# A Helical Face of MotB and the Two Helices That Cover It

The surface in question is mostly one helix of the target, with a strand and a few loop residues beside it. It mixes small and aromatic side chains with charged ones, so a binder has to offer both close-fitting hydrophobic groups and well-placed polar ones. The target is the flagellar motor protein MotB from an unclassified Halomonas, part of the stator that drives the bacterial flagellum. The binder is a 64-residue minibinder that meets this surface with two helices. Structures and shifts in binding alike are computed here, not measured.

Target sequence: MLLAVLPARPSVRCCAPIARRNRLPGLAPEPMPEPAPAPAPEFEPVVLDSEVTFAFDSSEIRPAAHRELDQVANTLRENPEMRVRIEGHTDHVGSAAYNEALSQRRADSVRDFLVSRGISQNRMTTIGYGESRPVATNETDEGRAQNRRVEIVNWD

Starting design: SRELSPAEERRARFLRDNLGRTRSVINELRAERDGRSDPRIAGFIRYTEGQARFLTRQLDEMAA

Computed backbone of the complex, before any changes:
Amino acid sequence: MLLAVLPARPSVRCCAPIARRNRLPGLAPEPMPEPAPAPAPEFEPVVLDSEVTFAFDSSEIRPAAHRELDQVANTLRENPEMRVRIEGHTDHVGSAAYNEALSQRRADSVRDFLVSRGISQNRMTTIGYGESRPVATNETDEGRAQNRRVEIVNWD
Amino acid sequence: SRELSPAEERRARFLRDNLGRTRSVINELRAERDGRSDPRIAGFIRYTEGQARFLTRQLDEMAA
Repeated sequence: MLLAVLPARPSVRCCAPIARRNRLPGLAPEPMPEPAPAPAPEFEPVVLDSEVTFAFDSSEIRPAAHRELDQVANTLRENPEMRVRIEGHTDHVGSAAYNEALSQRRADSVRDFLVSRGISQNRMTTIGYGESRPVATNETDEGRAQNRRVEIVNWD
Repeated sequence: SRELSPAEERRARFLRDNLGRTRSVINELRAERDGRSDPRIAGFIRYTEGQARFLTRQLDEMAA
């Protein structure tokens, strides 16, 4: 009966290839003198799966995505100084210009949802990257699914 | 002439770059329309032209 003894934890941070240490402060703070006080919190990136968020080949937001988007709206409402960029992405199927236009509309639908929840439009900008910024291979179904996404990130 | 803060300068650069990308998408969609008569492409062109106007207004507001 030796169950496999699981060592402690899987790994503290495993993490993501690109995520871990995140994006890390691989940069030192550029200042030479002692730093200024801590800045206001920045918006933590959110990734929305397009298959969950939108109807097929559409920019209409499904009800299943409302809870996660309401959480984004709450964060923005509680932190009035935050600004975000909403980035649409696709896999590589279809023409590049079509994919950029579709991803732009999808990003705009997310923005408009947040506006409907009281977030000022001037705190947000959108961009449709189409297929130009993959985060996974387009050669597998799983990679393409990861590429079909909307990201919400800090807009400085 | 107000000088922009470093954060404002980064935001303005992003908006100008995005306006340039938006204009390139319009040009590519027009080229695709000229080869085919697809009504969905015409709708995307009008929408993307609206996005270019929106980005222009955002840039103008930052210059004020």

In the starting model, the binder's helix 1 runs past several parts of the target. R10 forms a salt bridge with the target's D156, L15 rests against W155, F14 covers R85 and I127, and R21 pairs with E100. Further along, V25 and L29 meet E100 and A97, and E32 hydrogen-bonds to S95. From helix 2, F44 lies over Y98, A101, L102 and R105, Y47 reaches R105 and D108, Q51 touches Q104, and F54 touches Q121.

## R11→I + N18→M + Q51→L

All three swaps replace a polar binder residue with a hydrophobic one. R11 lies against the target's R83, W155 and D156, with its charge close to the like charge of R83. N18 hydrogen-bonds to the backbone of T126 and touches I127, while Q51 covers Q104.

Predicted binding is far weaker, and the starting design remains the running best. The model no longer places the three new side chains with confidence. Lost polar contacts are a plausible cause, but the swaps cannot be separated.

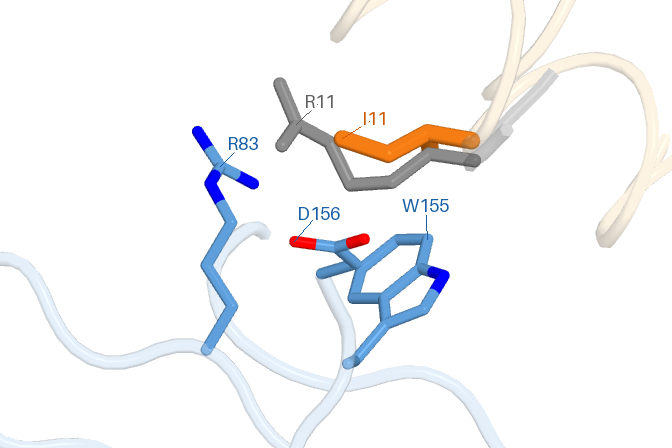
Close-up of R11→I near the target's R83, W155 and D156, with the old side chain gray, the new one orange, the target's residues blue, and the mutant laid onto the earlier pose. The close-ups each come from a single predicted structure, whose polar contacts are dashed; the text counts only contacts that most of the models share.

## Y47→H

Y47, on helix 2, lies against the target's R105 and D108 and hydrogen-bonds to D108. Histidine keeps an aromatic ring but is smaller and lacks tyrosine's hydroxyl.

The calculation strongly disfavors this mutant, so tyrosine stays. H47 has no reliably modelled position at the interface. The likely reason is that the smaller ring cannot replace what tyrosine offers R105 and D108.

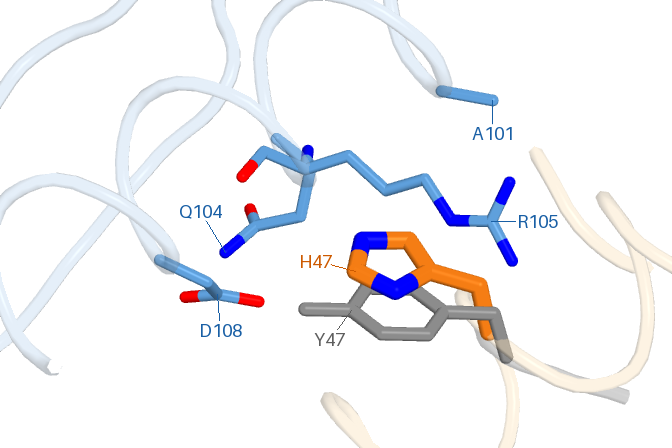
Close-up of Y47→H, laid onto the earlier pose, with the target's A101, Q104, R105 and D108.

## A7→N + F14→M + L15→R

These swaps sit near the start of helix 1. A7 only grazes the target's D156, F14 covers R85 and I127, and L15 rests against W155. Methionine keeps F14's position hydrophobic but removes the ring, while arginine puts a charge where leucine met tryptophan.

The modelled interaction becomes much weaker, and none of the swaps is kept. No dependable contacts can be assigned to the new residues. Losing hydrophobic contact at F14 and L15 may contribute, though the trio does not show which swap matters most.

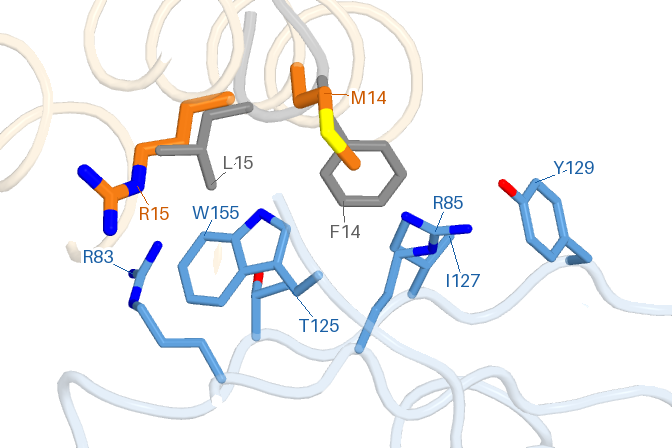
Close-up of F14→M and L15→R with the target's R83, R85, T125, I127, Y129 and W155.

## F14→I

Here F14 changes alone. The phenylalanine still covers the target's R85 and I127, and isoleucine would keep the position hydrophobic while giving up the aromatic ring.

Predicted affinity is lower, by a clear margin but not a drastic one, and F14 is retained. The position of I14 against the target is uncertain in the model. Isoleucine probably covers less of this surface than the larger phenylalanine does.

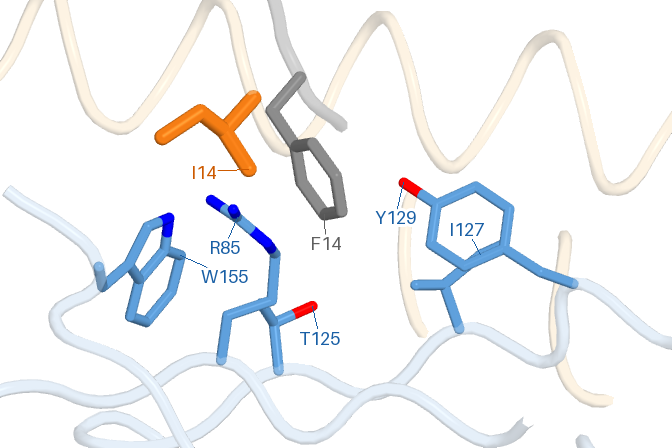
Close-up of F14→I with the target's R85, T125, I127, Y129 and W155.

## A7→T + R10→Y + R21→L

Two of these swaps remove a positive charge from helix 1. R10 forms a salt bridge with the target's D156. R21 forms another with E100 and lies against Y129, although R133 brings a like charge nearby. A7 makes only slight contact with D156.

This mutant is predicted to bind far more weakly, and the running best is unchanged. The new side chains are not placed confidently. Neither tyrosine nor leucine can replace an arginine's charge, so the loss of two salt bridges is a reasonable explanation, with their separate shares unknown.

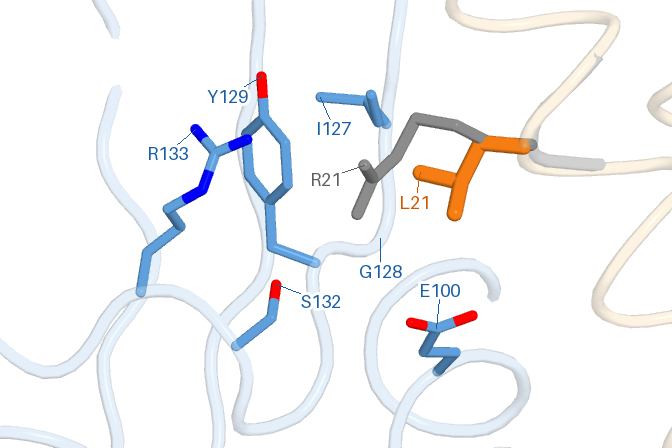
Close-up of R21→L, laid onto the earlier pose, with the target's E100, I127, G128, Y129, S132 and R133.

## F44→L + T48→M + Q51→R

This mutant reworks one stretch of helix 2. F44 covers the target's Y98, A101, L102 and R105, T48 just reaches A101, and Q51 lies against Q104. The swaps make the first side chain smaller, the second longer and more hydrophobic, and the third positively charged.

Predicted binding is far stronger, and all three swaps are carried forward in the new running best. L44 now meets Y98 and A101, while M48 covers A101 and Q104. R51 keeps contact with Q104, adds a salt bridge with D108 and hydrogen-bonds to the backbone of T126, despite the like charge of R111 nearby. On helix 1, L29 gains contact with Y98 and N18 loses its contact with I127. Better-matched side-chain sizes and the added charge pair may both help, but the combination alone credits no single swap.

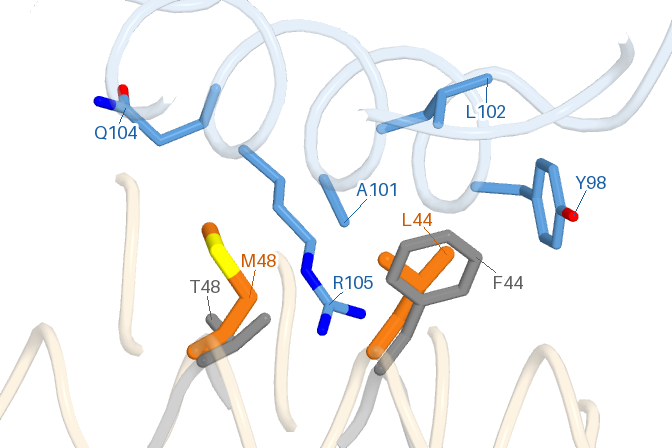
Close-up of F44→L and T48→M, with the old binder laid onto the new pose, and the target's Y98, A101, L102, Q104 and R105.

## R11→E + Y47→H + M62→I

In the running best, R11 has only a slight contact with the target's W155, and M62 has no steady contact. Y47 still lies against R105 and D108 and hydrogen-bonds to D108.

The modelled interaction is far weaker, and no swap is kept. None of the new residues has a confident placement. Y47→H was harmful by itself in the starting design, so it may account for much of the loss; the effects of E11 and I62 remain unread.

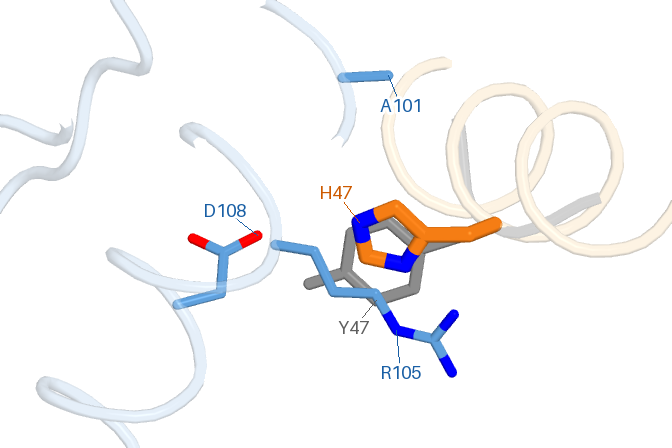
Close-up of Y47→H, laid onto the earlier pose, with the target's A101, R105 and D108.

## Y47→H beside L44, M48 and R51

The histidine swap now stands alone in the reworked helix 2. The tyrosine it replaces has the same contacts as before: R105 and D108 of the target, with a hydrogen bond to D108.

Again the calculation disfavors histidine by a large margin, and Y47 stays. H47 finds no well-defined place in the model. The changed neighbors do not appear to make up for the smaller side chain and missing hydroxyl.

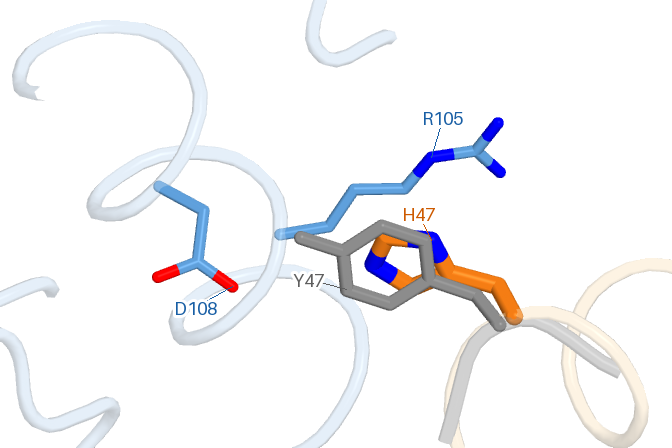
Close-up of Y47→H, laid onto the earlier pose, with the target's R105 and D108.

## T56→Q

T56 lies on helix 2 without steady contact with the target. Glutamine is longer and remains polar.

Predicted affinity is essentially unchanged, and the swap is not carried forward. Q56 also makes no steady contact. Elsewhere, F14 loses its contact with the target's T125, and R51 loses its hydrogen bond to the backbone of T126. Neither contact seems decisive for the prediction.

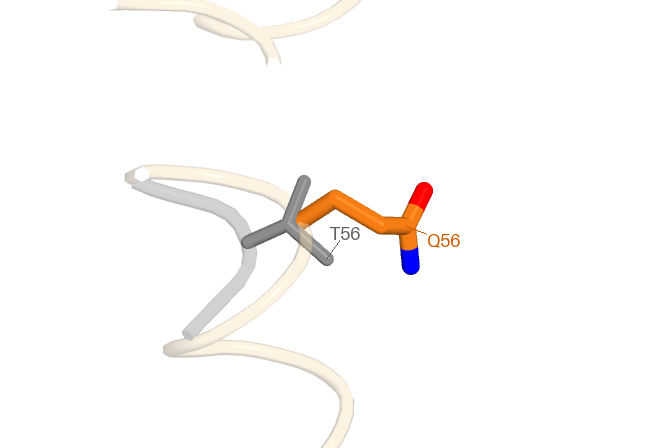
Close-up of T56→Q, with no target residue close enough to be drawn.

## N18→Q

In the running best, N18 on helix 1 makes only light contact with the target's Q104, T126 and I127. Glutamine carries the same amide group on a longer side chain.

Predicted binding is stronger, a plain gain, and Q18 joins the running best. Yet Q18 makes the same light contacts as N18, and R51 loses its salt bridge with D108, its hydrogen bond to the backbone of T126 and its proximity to R111. The listed contacts do not explain the improvement.

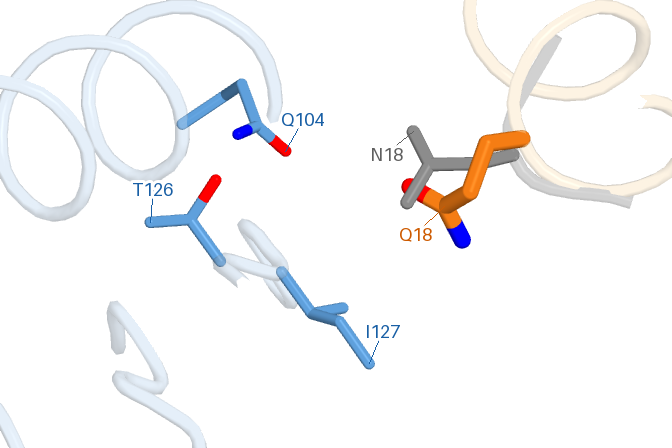
Close-up of N18→Q with the target's Q104, T126 and I127.

## Y47→H beside Q18

With Q18 in place, the binder's Y47 still touches the target's R105 and D108 and hydrogen-bonds to D108. Histidine is again the only swap.

The mutant's predicted binding is much weaker than that of the running best, which keeps its tyrosine. The model offers no trustworthy contacts for H47. The same inference holds: histidine is a poor stand-in for tyrosine's size and hydroxyl.

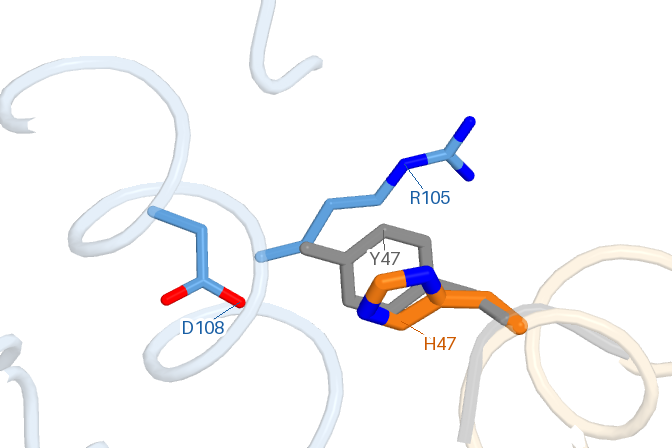
Close-up of Y47→H, laid onto the earlier pose, with the target's R105 and D108.

## N27→A

N27 is on helix 1 but has no steady contact with the target. Alanine removes its polar amide and shortens the side chain.

The calculation finds next to no difference, and N27 remains. A27 likewise makes no steady contact, so a neutral result is unsurprising at this position.

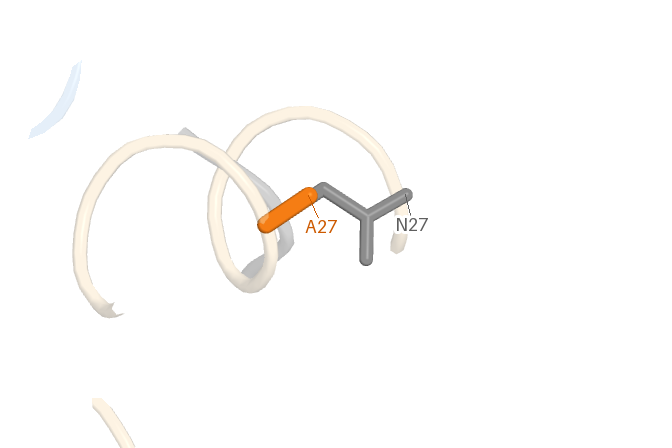
Close-up of N27→A, with no target residue close enough to be drawn.

## L44→Y

L44 lies against the target's Y98 and A101. Tyrosine would restore an aromatic ring here, this time with a hydroxyl, while M48 and R51 stay in place.

Predicted affinity is far lower, and leucine is retained. Y44 touches Y98 and A101 and also gains L102, so more contact does not bring a better prediction. The ring may simply be too bulky for this version of the interface.

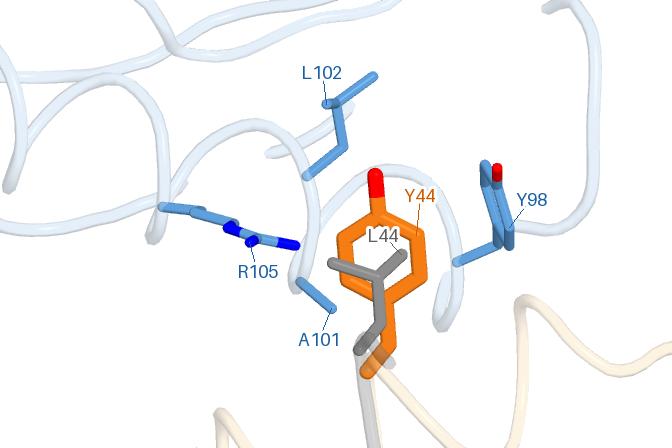
Close-up of L44→Y with the target's Y98, A101, L102 and R105.

## D38→R + A42→D + Y47→H

D38 is in the binder's loop and A42 is on helix 2; neither has steady contact with the target. Y47 retains its contacts with R105 and D108, including the hydrogen bond to D108.

This combination is strongly disfavored by the calculation and leaves the running best as it was. None of the three new side chains is confidently positioned. Losing Y47 is a likely contributor, given its single-swap results, but the charge changes at positions 38 and 42 cannot be judged.

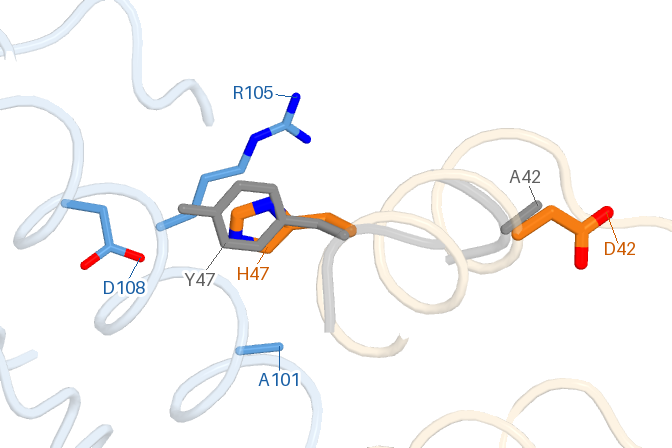
Close-up of Y47→H and A42→D, laid onto the earlier pose, with the target's A101, R105 and D108.

## E32→K

E32, on helix 1, hydrogen-bonds to the target's S95. Lysine replaces its negative charge with a positive one.

The modelled interaction weakens greatly, and E32 stays. K32 has no clear placement, so no replacement for the hydrogen bond can be claimed. The reversed charge is a plausible source of the loss.

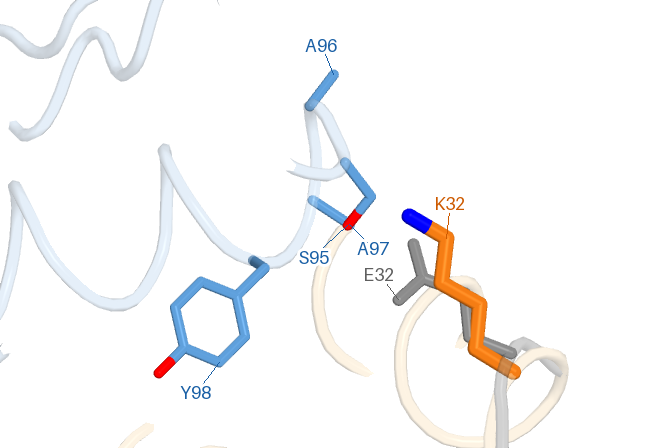
Close-up of E32→K, laid onto the earlier pose, with the target's S95, A96, A97 and Y98.

## L29→F

L29 lies against the target's A97 and Y98 from helix 1. Phenylalanine is also hydrophobic, but larger and aromatic.

Predicted binding is much weaker, so leucine remains. F29 keeps A97 and Y98 and adds A101, but E32 loses its hydrogen bond to S95. The larger side chain may disturb the fit around it.

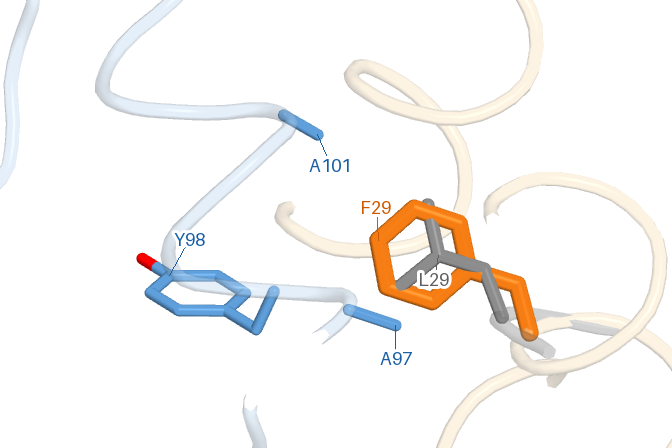
Close-up of L29→F with the target's A97, Y98 and A101.

## F14→V

F14 has far less to do in the running best than it had at the start: it only skims the target's T125. Valine is smaller and not aromatic.

Predicted affinity stays about level, and F14 is kept. V14 has no steady contact with the target. Since the phenylalanine contributes little contact in this pose, its removal probably costs little.

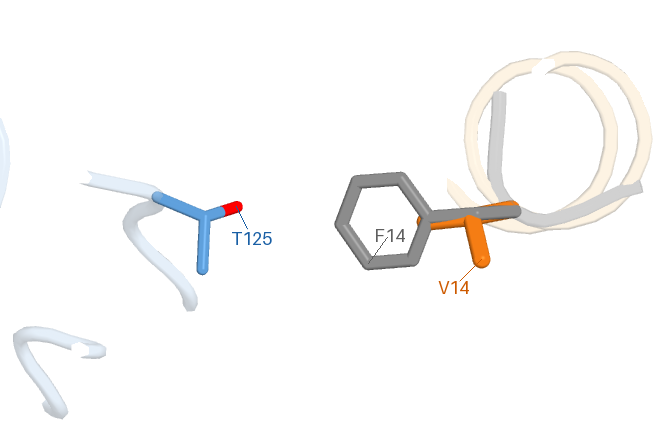
Close-up of F14→V with the target's T125.

## A7→E + R33→A + Y47→H

A7 and R33, both on helix 1, have no steady contact with the target. Y47, on helix 2, still lies against R105 and D108 and hydrogen-bonds to D108.

The mutant is predicted to bind far less strongly, and all three original residues remain. The model gives no firm account of the new side chains. Replacing Y47 is again a likely contributor, while any effects of E7 and A33 stay hidden.

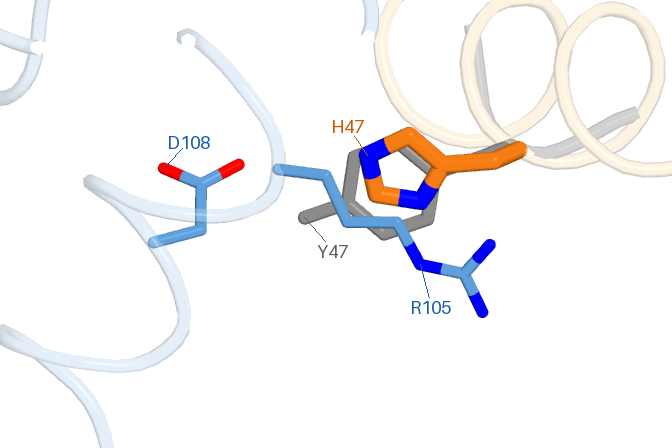
Close-up of Y47→H, laid onto the earlier pose, with the target's R105 and D108.

## L44→F

This swap returns phenylalanine to position 44 while keeping Q18, M48 and R51. The leucine it replaces touches the target's Y98 and A101.

The calculation disfavors the mutant by a wide margin, and L44 stays. F44 no longer has a confident placement. As with tyrosine, the ring's bulk may be the problem. This single swap also shows that L44 matters to the running best, although it does not divide the remaining credit between M48 and R51.

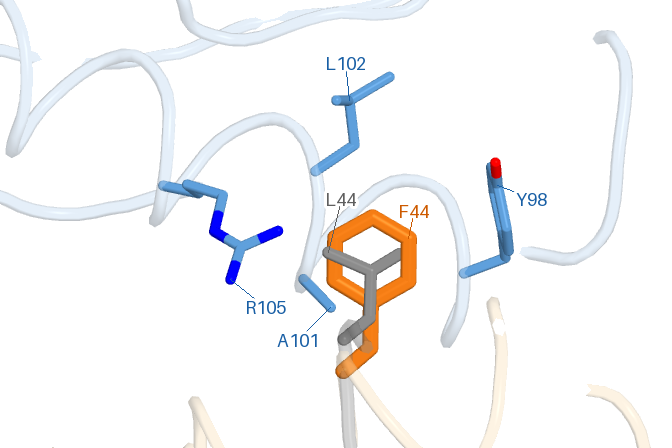
Close-up of L44→F with the target's Y98, A101, L102 and R105.

## The overall best

The best design carries N18→Q, F44→L, T48→M and Q51→R, and its predicted binding is far stronger than the starting design's.

Final design: SRELSPAEERRARFLRDQLGRTRSVINELRAERDGRSDPRIAGLIRYMEGRARFLTRQLDEMAA

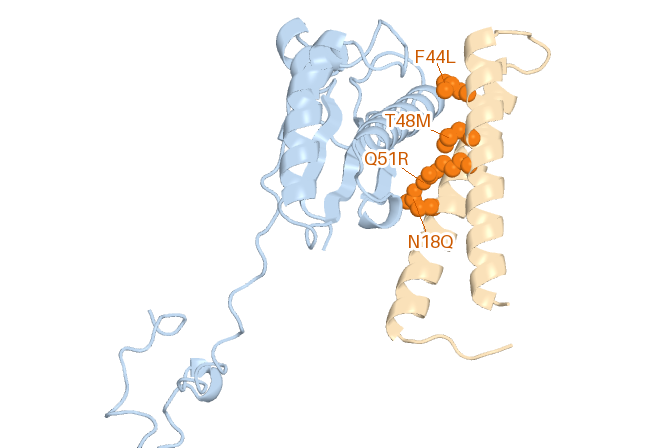
The whole final complex, with the target pale blue, the binder pale orange, and the side chains that differ from the start shown as orange spheres.

## What this target wants from a binder

The predictions favor a binder centered on the target's helix from A97 to D108. On the binder's helix 1, V25, E28 and L29 gather around A97, with L29 also reaching Y98. On helix 2, I41 and L44 meet Y98, and L44 and M48 cover A101. Compact or flexible hydrophobic side chains suit this region. Aromatic swaps at positions 29 and 44 are strongly disfavored in the improved design, even when they touch more of the target.

Polar groups need to be matched to their surroundings. Y47 deserves particular care: it meets R105 and D108, and histidine fails there in every background tried. E32 should keep its negative charge and its hydrogen bond to S95. R21's salt bridge with E100 is worth preserving, though its removal was tested only alongside other swaps. R40 also forms a salt bridge with D57 in the final model, but no swap tested it.

M48 and R51 belong to a strongly favored combination, but their separate contributions remain open. R51 keeps its contact with Q104 in the final model without its earlier salt bridge. Q18 is favored over asparagine for reasons the contacts do not reveal.

The value of a residue also depends on the pose. F14 matters in the starting design, yet can become valine at little predicted cost once its contacts fade. Positions 27 and 56, which do not touch the target, tolerate the single swaps tried. The predictions therefore favor protecting Y47, E32 and the leucines at 29 and 44, avoiding extra bulk beside Y98 and A101, and judging a swap by more than the number of residues it touches.